# Design review: a nanobody against a putative LmbE-like protein from Actinomycetes

A tryptophan on a target loop, with a second four residues further on in a helix, gives this site its character. Histidines and an arginine gather nearby, making an aromatic pocket with some positive charge. The target is a putative LmbE-like protein from Actinomycetes, and the binder is a nanobody of 122 residues. Structures and changes in binding alike are a computational model's predictions; nothing here was observed in an experiment.

Target sequence: MQQEQEQSAGPGRPFTDAGTPESVWQAWRPGWAEFELTSPPPRAVVVAPHPDDEVLGVGGLLLRLHGLGTELAVVAVTDGDASHPGSPTLSPERLARRRIAEQAAALAELGLGDVPVHRAGLGDGRVAGHEDVLADLVAPLLTPACWVLTTWREDRHPDHEATGRAVALAAGRVGARMIEYPVWTWHWARPRDPRVPWSRARSVALPDSVRQAKRRAVEHYRSQIAPLSDDPADAAVLGPEILARLLRPTETLFV

Starting binder sequence: QVQLQESGGGLVQAGGSLRLSCAASGNTDGILLMGWYRQAPGKEREFVASIRGPFILVYADSVKGRFTISRDNAKNTVYLQMNSLKPEDTAVYYCAVIAHNPVVPYAWDKYWGQGTQVTVSS

Predicted starting complex, target first:
Amino acid sequence: MQQEQEQSAGPGRPFTDAGTPESVWQAWRPGWAEFELTSPPPRAVVVAPHPDDEVLGVGGLLLRLHGLGTELAVVAVTDGDASHPGSPTLSPERLARRRIAEQAAALAELGLGDVPVHRAGLGDGRVAGHEDVLADLVAPLLTPACWVLTTWREDRHPDHEATGRAVALAAGRVGARMIEYPVWTWHWARPRDPRVPWSRARSVALPDSVRQAKRRAVEHYRSQIAPLSDDPADAAVLGPEILARLLRPTETLFV
Amino acid sequence: QVQLQESGGGLVQAGGSLRLSCAASGNTDGILLMGWYRQAPGKEREFVASIRGPFILVYADSVKGRFTISRDNAKNTVYLQMNSLKPEDTAVYYCAVIAHNPVVPYAWDKYWGQGTQVTVSS
Repeated sequence: MQQEQEQSAGPGRPFTDAGTPESVWQAWRPGWAEFELTSPPPRAVVVAPHPDDEVLGVGGLLLRLHGLGTELAVVAVTDGDASHPGSPTLSPERLARRRIAEQAAALAELGLGDVPVHRAGLGDGRVAGHEDVLADLVAPLLTPACWVLTTWREDRHPDHEATGRAVALAAGRVGARMIEYPVWTWHWARPRDPRVPWSRARSVALPDSVRQAKRRAVEHYRSQIAPLSDDPADAAVLGPEILARLLRPTETLFV
Repeated sequence: QVQLQESGGGLVQAGGSLRLSCAASGNTDGILLMGWYRQAPGKEREFVASIRGPFILVYADSVKGRFTISRDNAKNTVYLQMNSLKPEDTAVYYCAVIAHNPVVPYAWDKYWGQGTQVTVSS
């Protein structure tokens, strides 16, 4: 009662820093078609705006594609240097170095340690200013037979949206198949939300072993899943409520 | 350079509500965090609430459940909805912004507003 009164400033529940609870998502039973993996591509490129997006969004799919013989590559758009602005613990430069190492460890955990990572070096929070540069970097990595996996262009994180737009340009130039993955959508959207293209949704089932490997890979992102200190600027980015929505038995793609 | 203008302060009875606004102007590209601090007479400036990126909200324990921070990106404006106000919330409230340094890679600058007075009477 008191909590809800104190949080009553806007539509829905006013304490939205945790986002839509996973229990709310679980109560909704969409009948999305399964994503078809019967004819996997010879090569897939995953484009990650920040170190962790590739694992959070499609880590299970990447592991399944690898097991089917698909050659993988990662494009790391930013090094995630701005996740903790004002941190008394880590400078942006040290945070970037930390996150690069965490990404390498996470990929190694998935058995993907030899997968090439192409670092674009764009500024965290500034991808929209460099979409043409990003498209020019991505396009040479693609062929018409490739799949390119990118964040959804309406995921409501500016870097995710800009990344999706840049990849759409690159894929369009080459004729590669672009596939979008939501990340923050599960935070701000609700079941049946008309802003989300549910008709484009496809489900990727994650066998228990793949799901557990994804969970172990996420644990390498220490700087994102736990506070750096008790200082407010060091608060965790990926709390348990956020992770619950990204460690499901499935992953979701928009095709 | 970023300029900050707070508004919405005033005198309110205990149990009442106020909504603070802070509009950012100038070179607002690269804003990473917007937030609120407060300073009561004779005390150190203290953290109240912040929003970083689009989704990460942090509150001081003393205001959690009573205050709500929000942001209008189109207007580069951050809001603090203050409900169930108590006399101990009396302070000057300062808007703060952290943005990328436009010249030095991997650096940020912090900007402060001039403050807005909030007075909660018993």

Numbering runs sequentially along each chain as shown, so binder numbers may differ from standard antibody schemes.

In the starting model, the binder's Phe55, in CDR2, sat in the pocket against the target's Arg156, His157, Trp184, His187 and Trp188. Nearby, Arg52 hydrogen-bonded through its side chain to the target backbone at Ser83, Ala233 and Ala235. CDR1 and CDR3 covered a second patch around the target's Pro85 and Pro92, and the CDR3 residue His100 reached the backbone of Asp124.

## 1. Ile51 to His with Leu57 to Ile

With both CDR2 substitutions installed, the variant was predicted to hold the target more tightly than the starting design. It became the best design so far. Binder residue 51 had no steady target contact as Ile or as His, and residue 57 lay against the target's Asp17 both before and after. The contacts therefore don't explain the gain, and it can't be divided between the two changes.

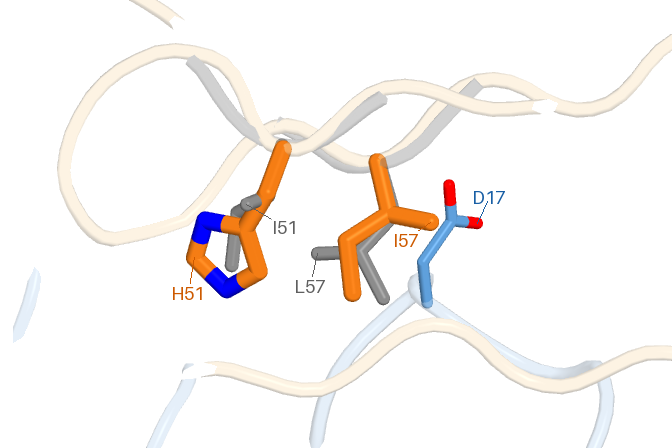
Ile51 to His and Leu57 to Ile, with old side chains in gray, new ones in orange and the target's Asp17 in blue. Each close-up shows one of several predicted models, with close polar atoms joined by dashes; the text counts only contacts that most of the models share.

## 2. Tyr106 to Phe

Binding after this CDR3 substitution was predicted to be worse than that of the best design so far, which stayed in place. Tyr106 had touched the target's Asp81, Pro92, Glu93 and Ala96; Phe106 kept only Asp81 and Glu93. Away from the substitution, the binder's Pro54 also lost its contact with Pro158. Phe lacks tyrosine's polar hydroxyl, which was probably useful beside two acidic residues.

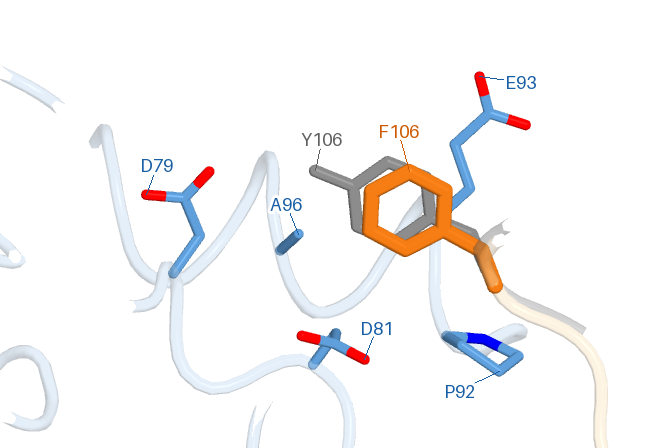
Tyr106 to Phe, shown with the target's Asp79, Asp81, Pro92, Glu93 and Ala96.

## 3. Leu33 to Asn with Gly53 to Trp

With this pair installed, the binder was expected to be about equivalent to the best design so far, and neither change was carried forward. In CDR1, Asn33 still met the target's Pro85, as Leu33 had. In CDR2, Gly53 had touched nothing steadily, whereas Trp53 reached Pro158. Binder Trp108 gained Ser87, but Arg52 lost its hydrogen bond to the backbone of Ala233. These mixed exchanges may have offset one another.

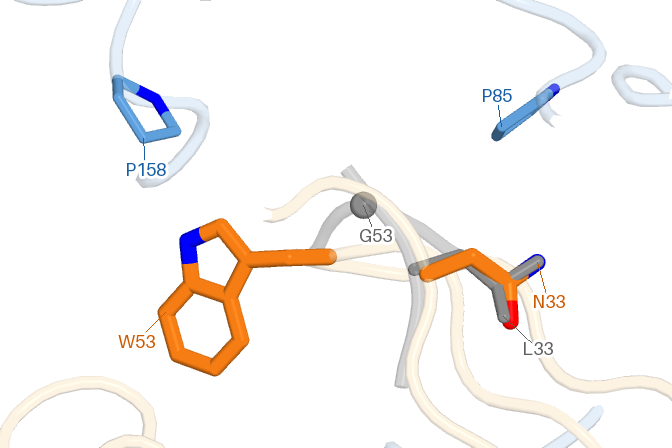
Leu33 to Asn and Gly53 to Trp, shown with the target's Pro85 and Pro158.

## 4. Leu32 to Glu with Arg52 to His

Compared with the best design so far, this variant was predicted to have far lower affinity for the target, and it was set aside. Leu32, in CDR1, had rested on the target's Ala82 and Pro85. Arg52 had held three backbone positions, Ser83, Ala233 and Ala235, and touched His84 and Pro85. With both replaced, the model no longer placed the binder reliably. The pair put a charge on a nonpolar patch and removed a long, charged side chain, so either change could have contributed.

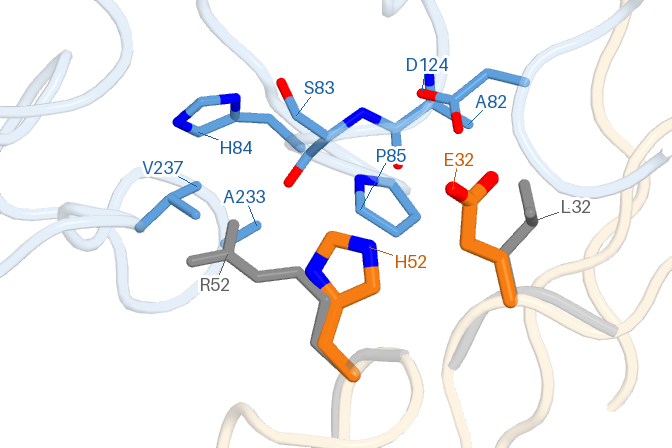
Leu32 to Glu and Arg52 to His, laid onto the earlier design's pose, with the target's Ala82, Ser83, His84, Pro85, Asp124, Ala233 and Val237.

## 5. Phe55 to Lys

This was a much worse binder by prediction, and the best design so far was unchanged. Phe55 had filled the aromatic pocket, touching the target's Arg156, His157, Trp184, His187 and Trp188. With Lys55, the model gave no dependable placement. Lysine has no aromatic ring to offer the tryptophans and histidines, and its positive charge likely suits a pocket containing Arg156 poorly.

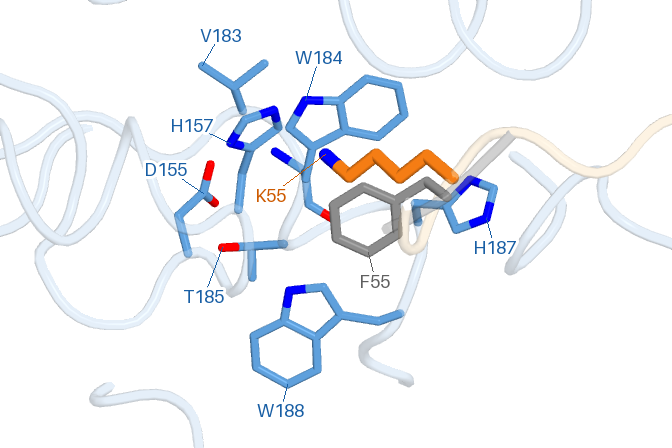
Phe55 to Lys, laid onto the earlier design's pose, with the target's Asp155, His157, Val183, Trp184, Thr185, His187 and Trp188.

## 6. Leu33 to Ile

With Ile33 adopted, the target was predicted to be held far more weakly, so Leu33 remained. That leucine, in CDR1, had lain against the target's Pro85; with isoleucine, the binding arrangement could no longer be modelled with confidence. The two side chains match in size and greasiness and differ mainly in shape. The old contact alone doesn't explain so large a predicted loss.

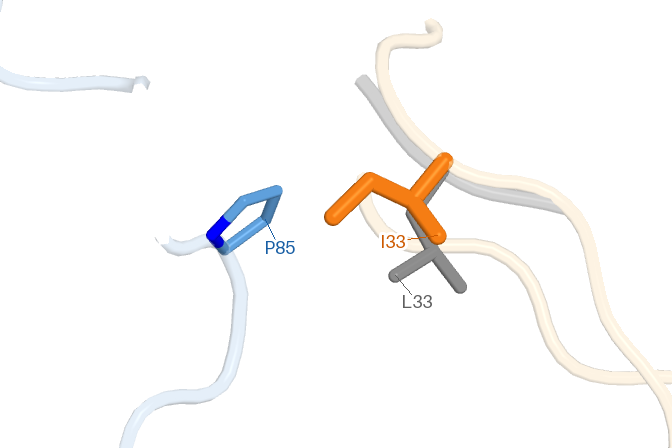
Leu33 to Ile, laid onto the earlier design's pose, with the target's Pro85.

## 7. Ile56 to Leu with His100 to Gln

Binding after this pair of substitutions was predicted to be far worse than that of the best design so far, which was kept. Gln100, in CDR3, preserved what His100 had done: a side-chain hydrogen bond to the backbone of the target's Asp124 and contact with Arg126. In CDR2, Ile56 had met Val237, while Leu56 made only slight contact with Ala236. The whole binder also moved in the model. The lost contact at residue 56 is suggestive, but the two changes were not separated.

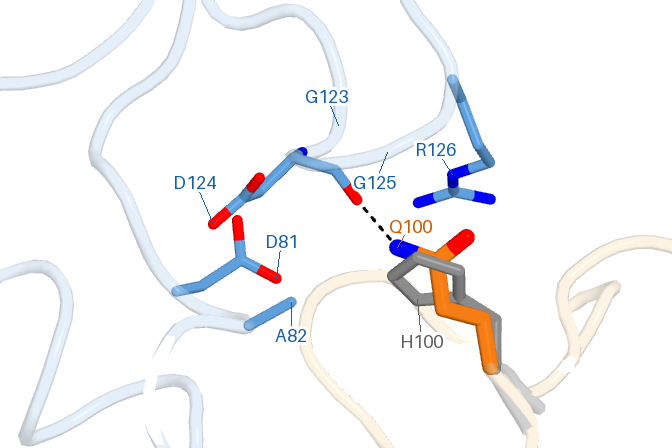
His100 to Gln, shown with the target's Asp81, Ala82, Gly123, Asp124, Gly125 and Arg126.

## 8. Leu33 to Asn

With this CDR1 substitution alone, the binder was predicted to be superior, and Asn33 was carried into the best design so far. Like Leu33, it touched the target's Pro85, so the contact list doesn't account for the gain. The comparison with the earlier pair is informative: Asn33 with Trp53 was only on par, which suggests that Trp53 cost what Asn33 gained.

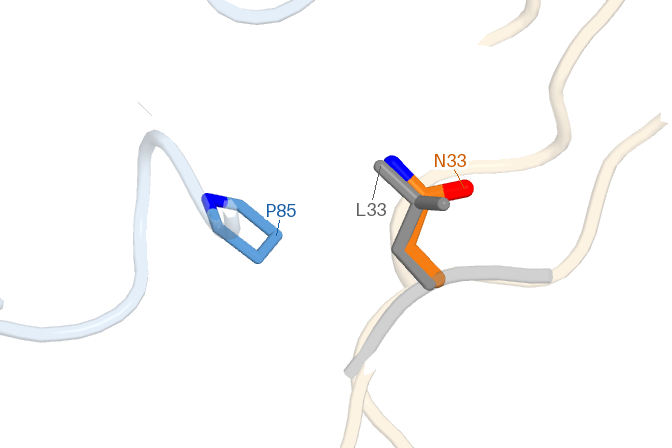
Leu33 to Asn, shown with the target's Pro85.

## 9. Ile56 to Thr

Compared with the best design so far, Thr56 was predicted to reduce affinity for the target, and Ile56 stayed. The isoleucine had rested firmly on the target's Val237; threonine only grazed Ala236 and Val237. The binder settled differently, and Arg52 picked up His84 without making up the predicted loss. Threonine is smaller and more polar, probably a poorer match for this nonpolar spot.

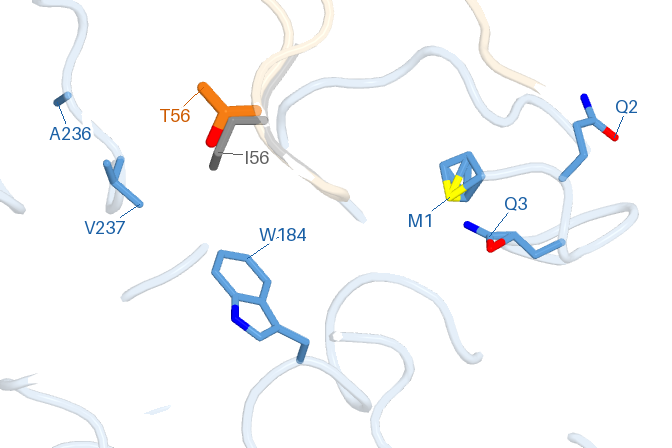
Ile56 to Thr, shown with the target's Met1, Gln2, Gln3, Trp184, Ala236 and Val237.

## 10. Trp108 to Gln

This was a better binder by prediction, and Gln108 joined the best design so far. Trp108, in CDR3, had spread over the target's Pro85, Gly86, Ser87 and Pro92. Gln108 touched less, keeping Pro92, but its side chain formed a hydrogen bond to the backbone of Gly86. The binder also shifted in the model. A polar side chain able to make that bond may be worth more here than a large aromatic surface.

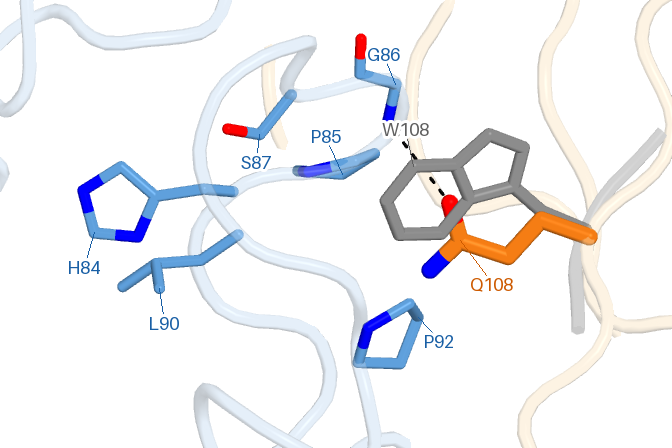
Trp108 to Gln, shown with the target's His84, Pro85, Gly86, Ser87, Leu90 and Pro92.

## 11. Leu32 to Met

With Met32 adopted, the target was predicted to be held about as tightly as before, and Leu32 was retained. Both side chains lay against the target's Ala82 and Pro85. Methionine is also nonpolar and of similar size, which fits the unchanged prediction.

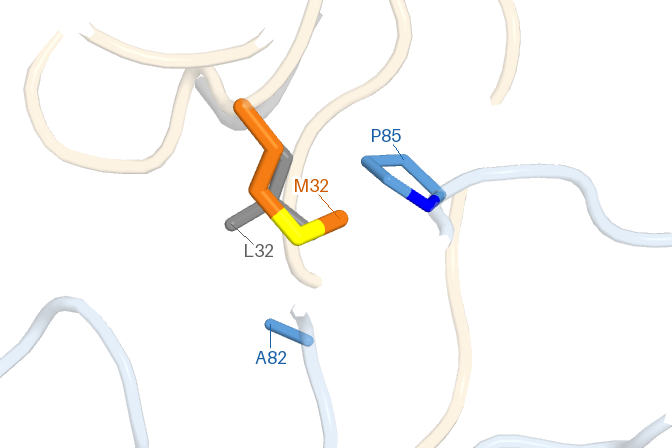
Leu32 to Met, shown with the target's Ala82 and Pro85.

## 12. Ile57 to Met

Binding after this CDR2 substitution was predicted to be on par with that of the best design so far, and Ile57 stayed. Met57 kept the target's Asp17, added Phe15 and made a hydrogen bond to Asp17 through its own backbone. Meanwhile, the neighbouring Ile56 lost contact with Trp184. The gains and the loss may have balanced.

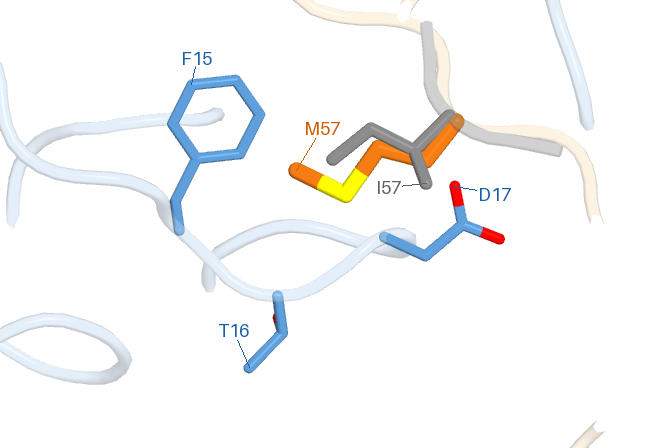
Ile57 to Met, shown with the target's Phe15, Thr16 and Asp17.

## 13. Asn33 to Asp with Asn101 to Thr

With these two substitutions installed, the binder was predicted to be far inferior, and neither was kept. Asn33 had met the target's Pro85, and Asn101, in CDR3, had made only marginal contact with Arg126. The model found no trustworthy placement for the variant. Asp33 introduced a negative charge at a position where a neutral side chain had served, a possible cause, though Thr101 was never tested alone.

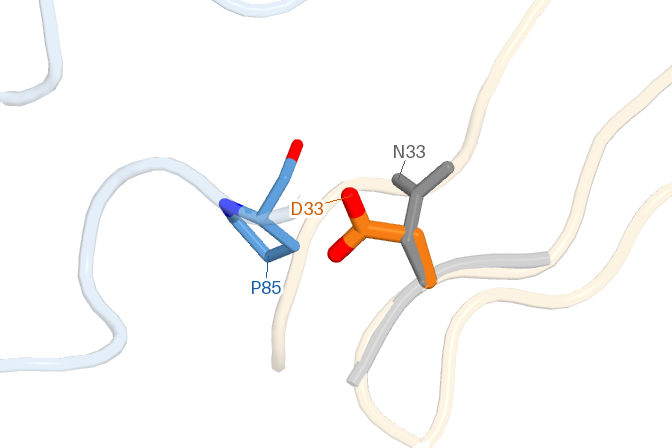
Asn33 to Asp, laid onto the earlier design's pose, with the target's Pro85.

## 14. Ile57 to Met with Gln108 to Thr

Compared with the best design so far, this pair was predicted to reduce affinity for the target, and it was not carried forward. Met57 touched the target's Gln3 and Asp17. Thr108 had no steady contact, so the Gln108 bond to the backbone of Gly86 and the contact with Pro92 were both gone. Since Met57 alone had been neutral, the predicted loss points to Thr108, whose side chain is shorter, or to the combination.

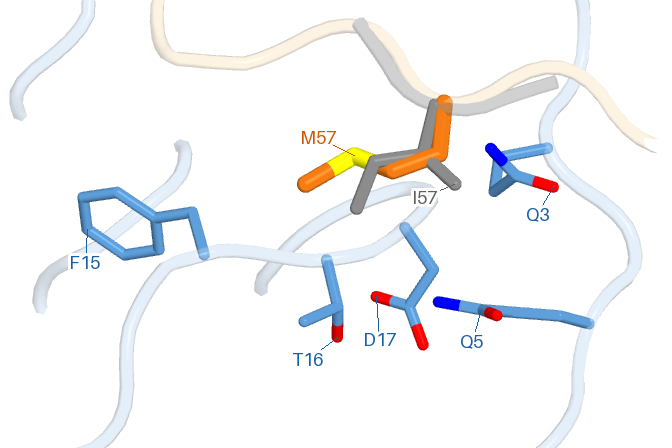
Ile57 to Met, shown with the target's Gln3, Gln5, Phe15, Thr16 and Asp17.

## 15. Ile56 to Trp

This was a much worse binder by prediction, and Ile56 was retained. Trp56 touched the same target residues as Ile56, Trp184 and Val237, so the contacts don't show what went wrong. The far greater bulk of tryptophan may simply be too much for this position.

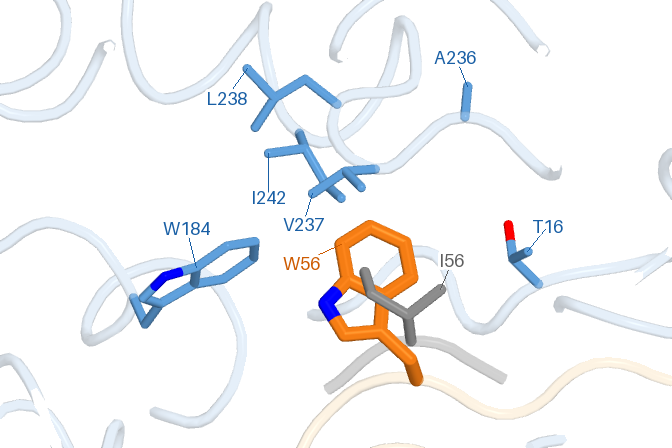
Ile56 to Trp, shown with the target's Thr16, Trp184, Ala236, Val237, Leu238 and Ile242.

## 16. Leu32 to Val with Ile57 to Asn

With both substitutions adopted, the target was predicted to be held more weakly, and the best design so far stood. Val32 kept the target's Ala82 and Pro85, and Asn57 gained a hydrogen bond to Asp17. Arg52 also reached His84, and Tyr106 reached Ala96. Against this, Ile56 lost Trp184 and Gln108 lost its bond to the backbone of Gly86. Those losses may have outweighed the gains, but the two changes can't be judged separately.

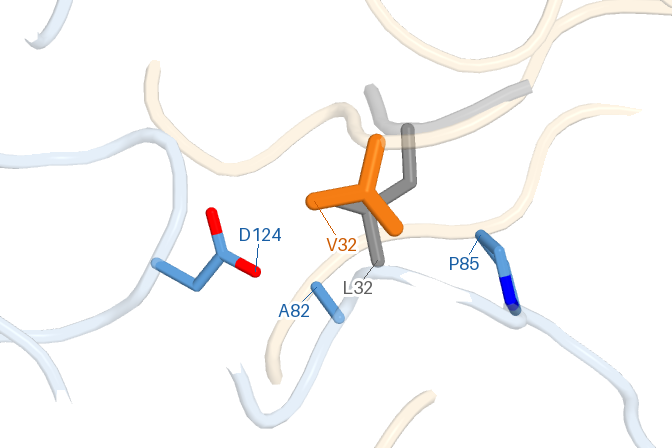
Leu32 to Val, shown with the target's Ala82, Pro85 and Asp124.

## The overall best design

The best design overall was the one carrying His51, Ile57, Asn33 and Gln108. It was predicted to bind far better than the starting design, and its interface was modelled with confidence.

Final binder sequence: QVQLQESGGGLVQAGGSLRLSCAASGNTDGILNMGWYRQAPGKEREFVASHRGPFIIVYADSVKGRFTISRDNAKNTVYLQMNSLKPEDTAVYYCAVIAHNPVVPYAQDKYWGQGTQVTVSS

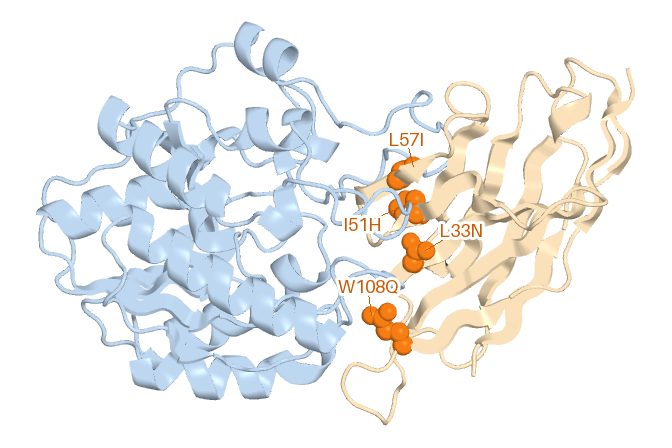
The whole final complex, with the target in pale blue, the binder in pale orange and the side chains that differ from the start as orange spheres.

## What this target wants from a binder

The predictions favor an aromatic side chain at binder residue 55, facing the target's Trp184, Trp188, His157 and His187; lysine there was predicted to fail badly. Beside it, residue 56 is best left as isoleucine. Threonine and tryptophan were both predicted to be worse, and leucine fared badly alongside a change at residue 100.

Around the target's Pro85, the predictions favor a nonpolar side chain of leucine's or methionine's size at residue 32, and neutral asparagine at residue 33. Isoleucine at 33 is best avoided, and aspartate is doubtful, having been tried only in company. Residue 108 favors glutamine, which can bond to the backbone of Gly86, over tryptophan and probably over threonine. Tyrosine suits residue 106, beside Asp81 and Glu93, better than phenylalanine.

Arg52 is worth keeping for its three backbone hydrogen bonds, although its loss was modelled only together with Glu32. Residue 57, next to Asp17, tolerates isoleucine or methionine; asparagine remains unresolved. Gly53 is better left small, since tryptophan there appeared to cancel a predicted gain. The benefit of His51 was never separated from that of Ile57, so it is the least understood part of the final design.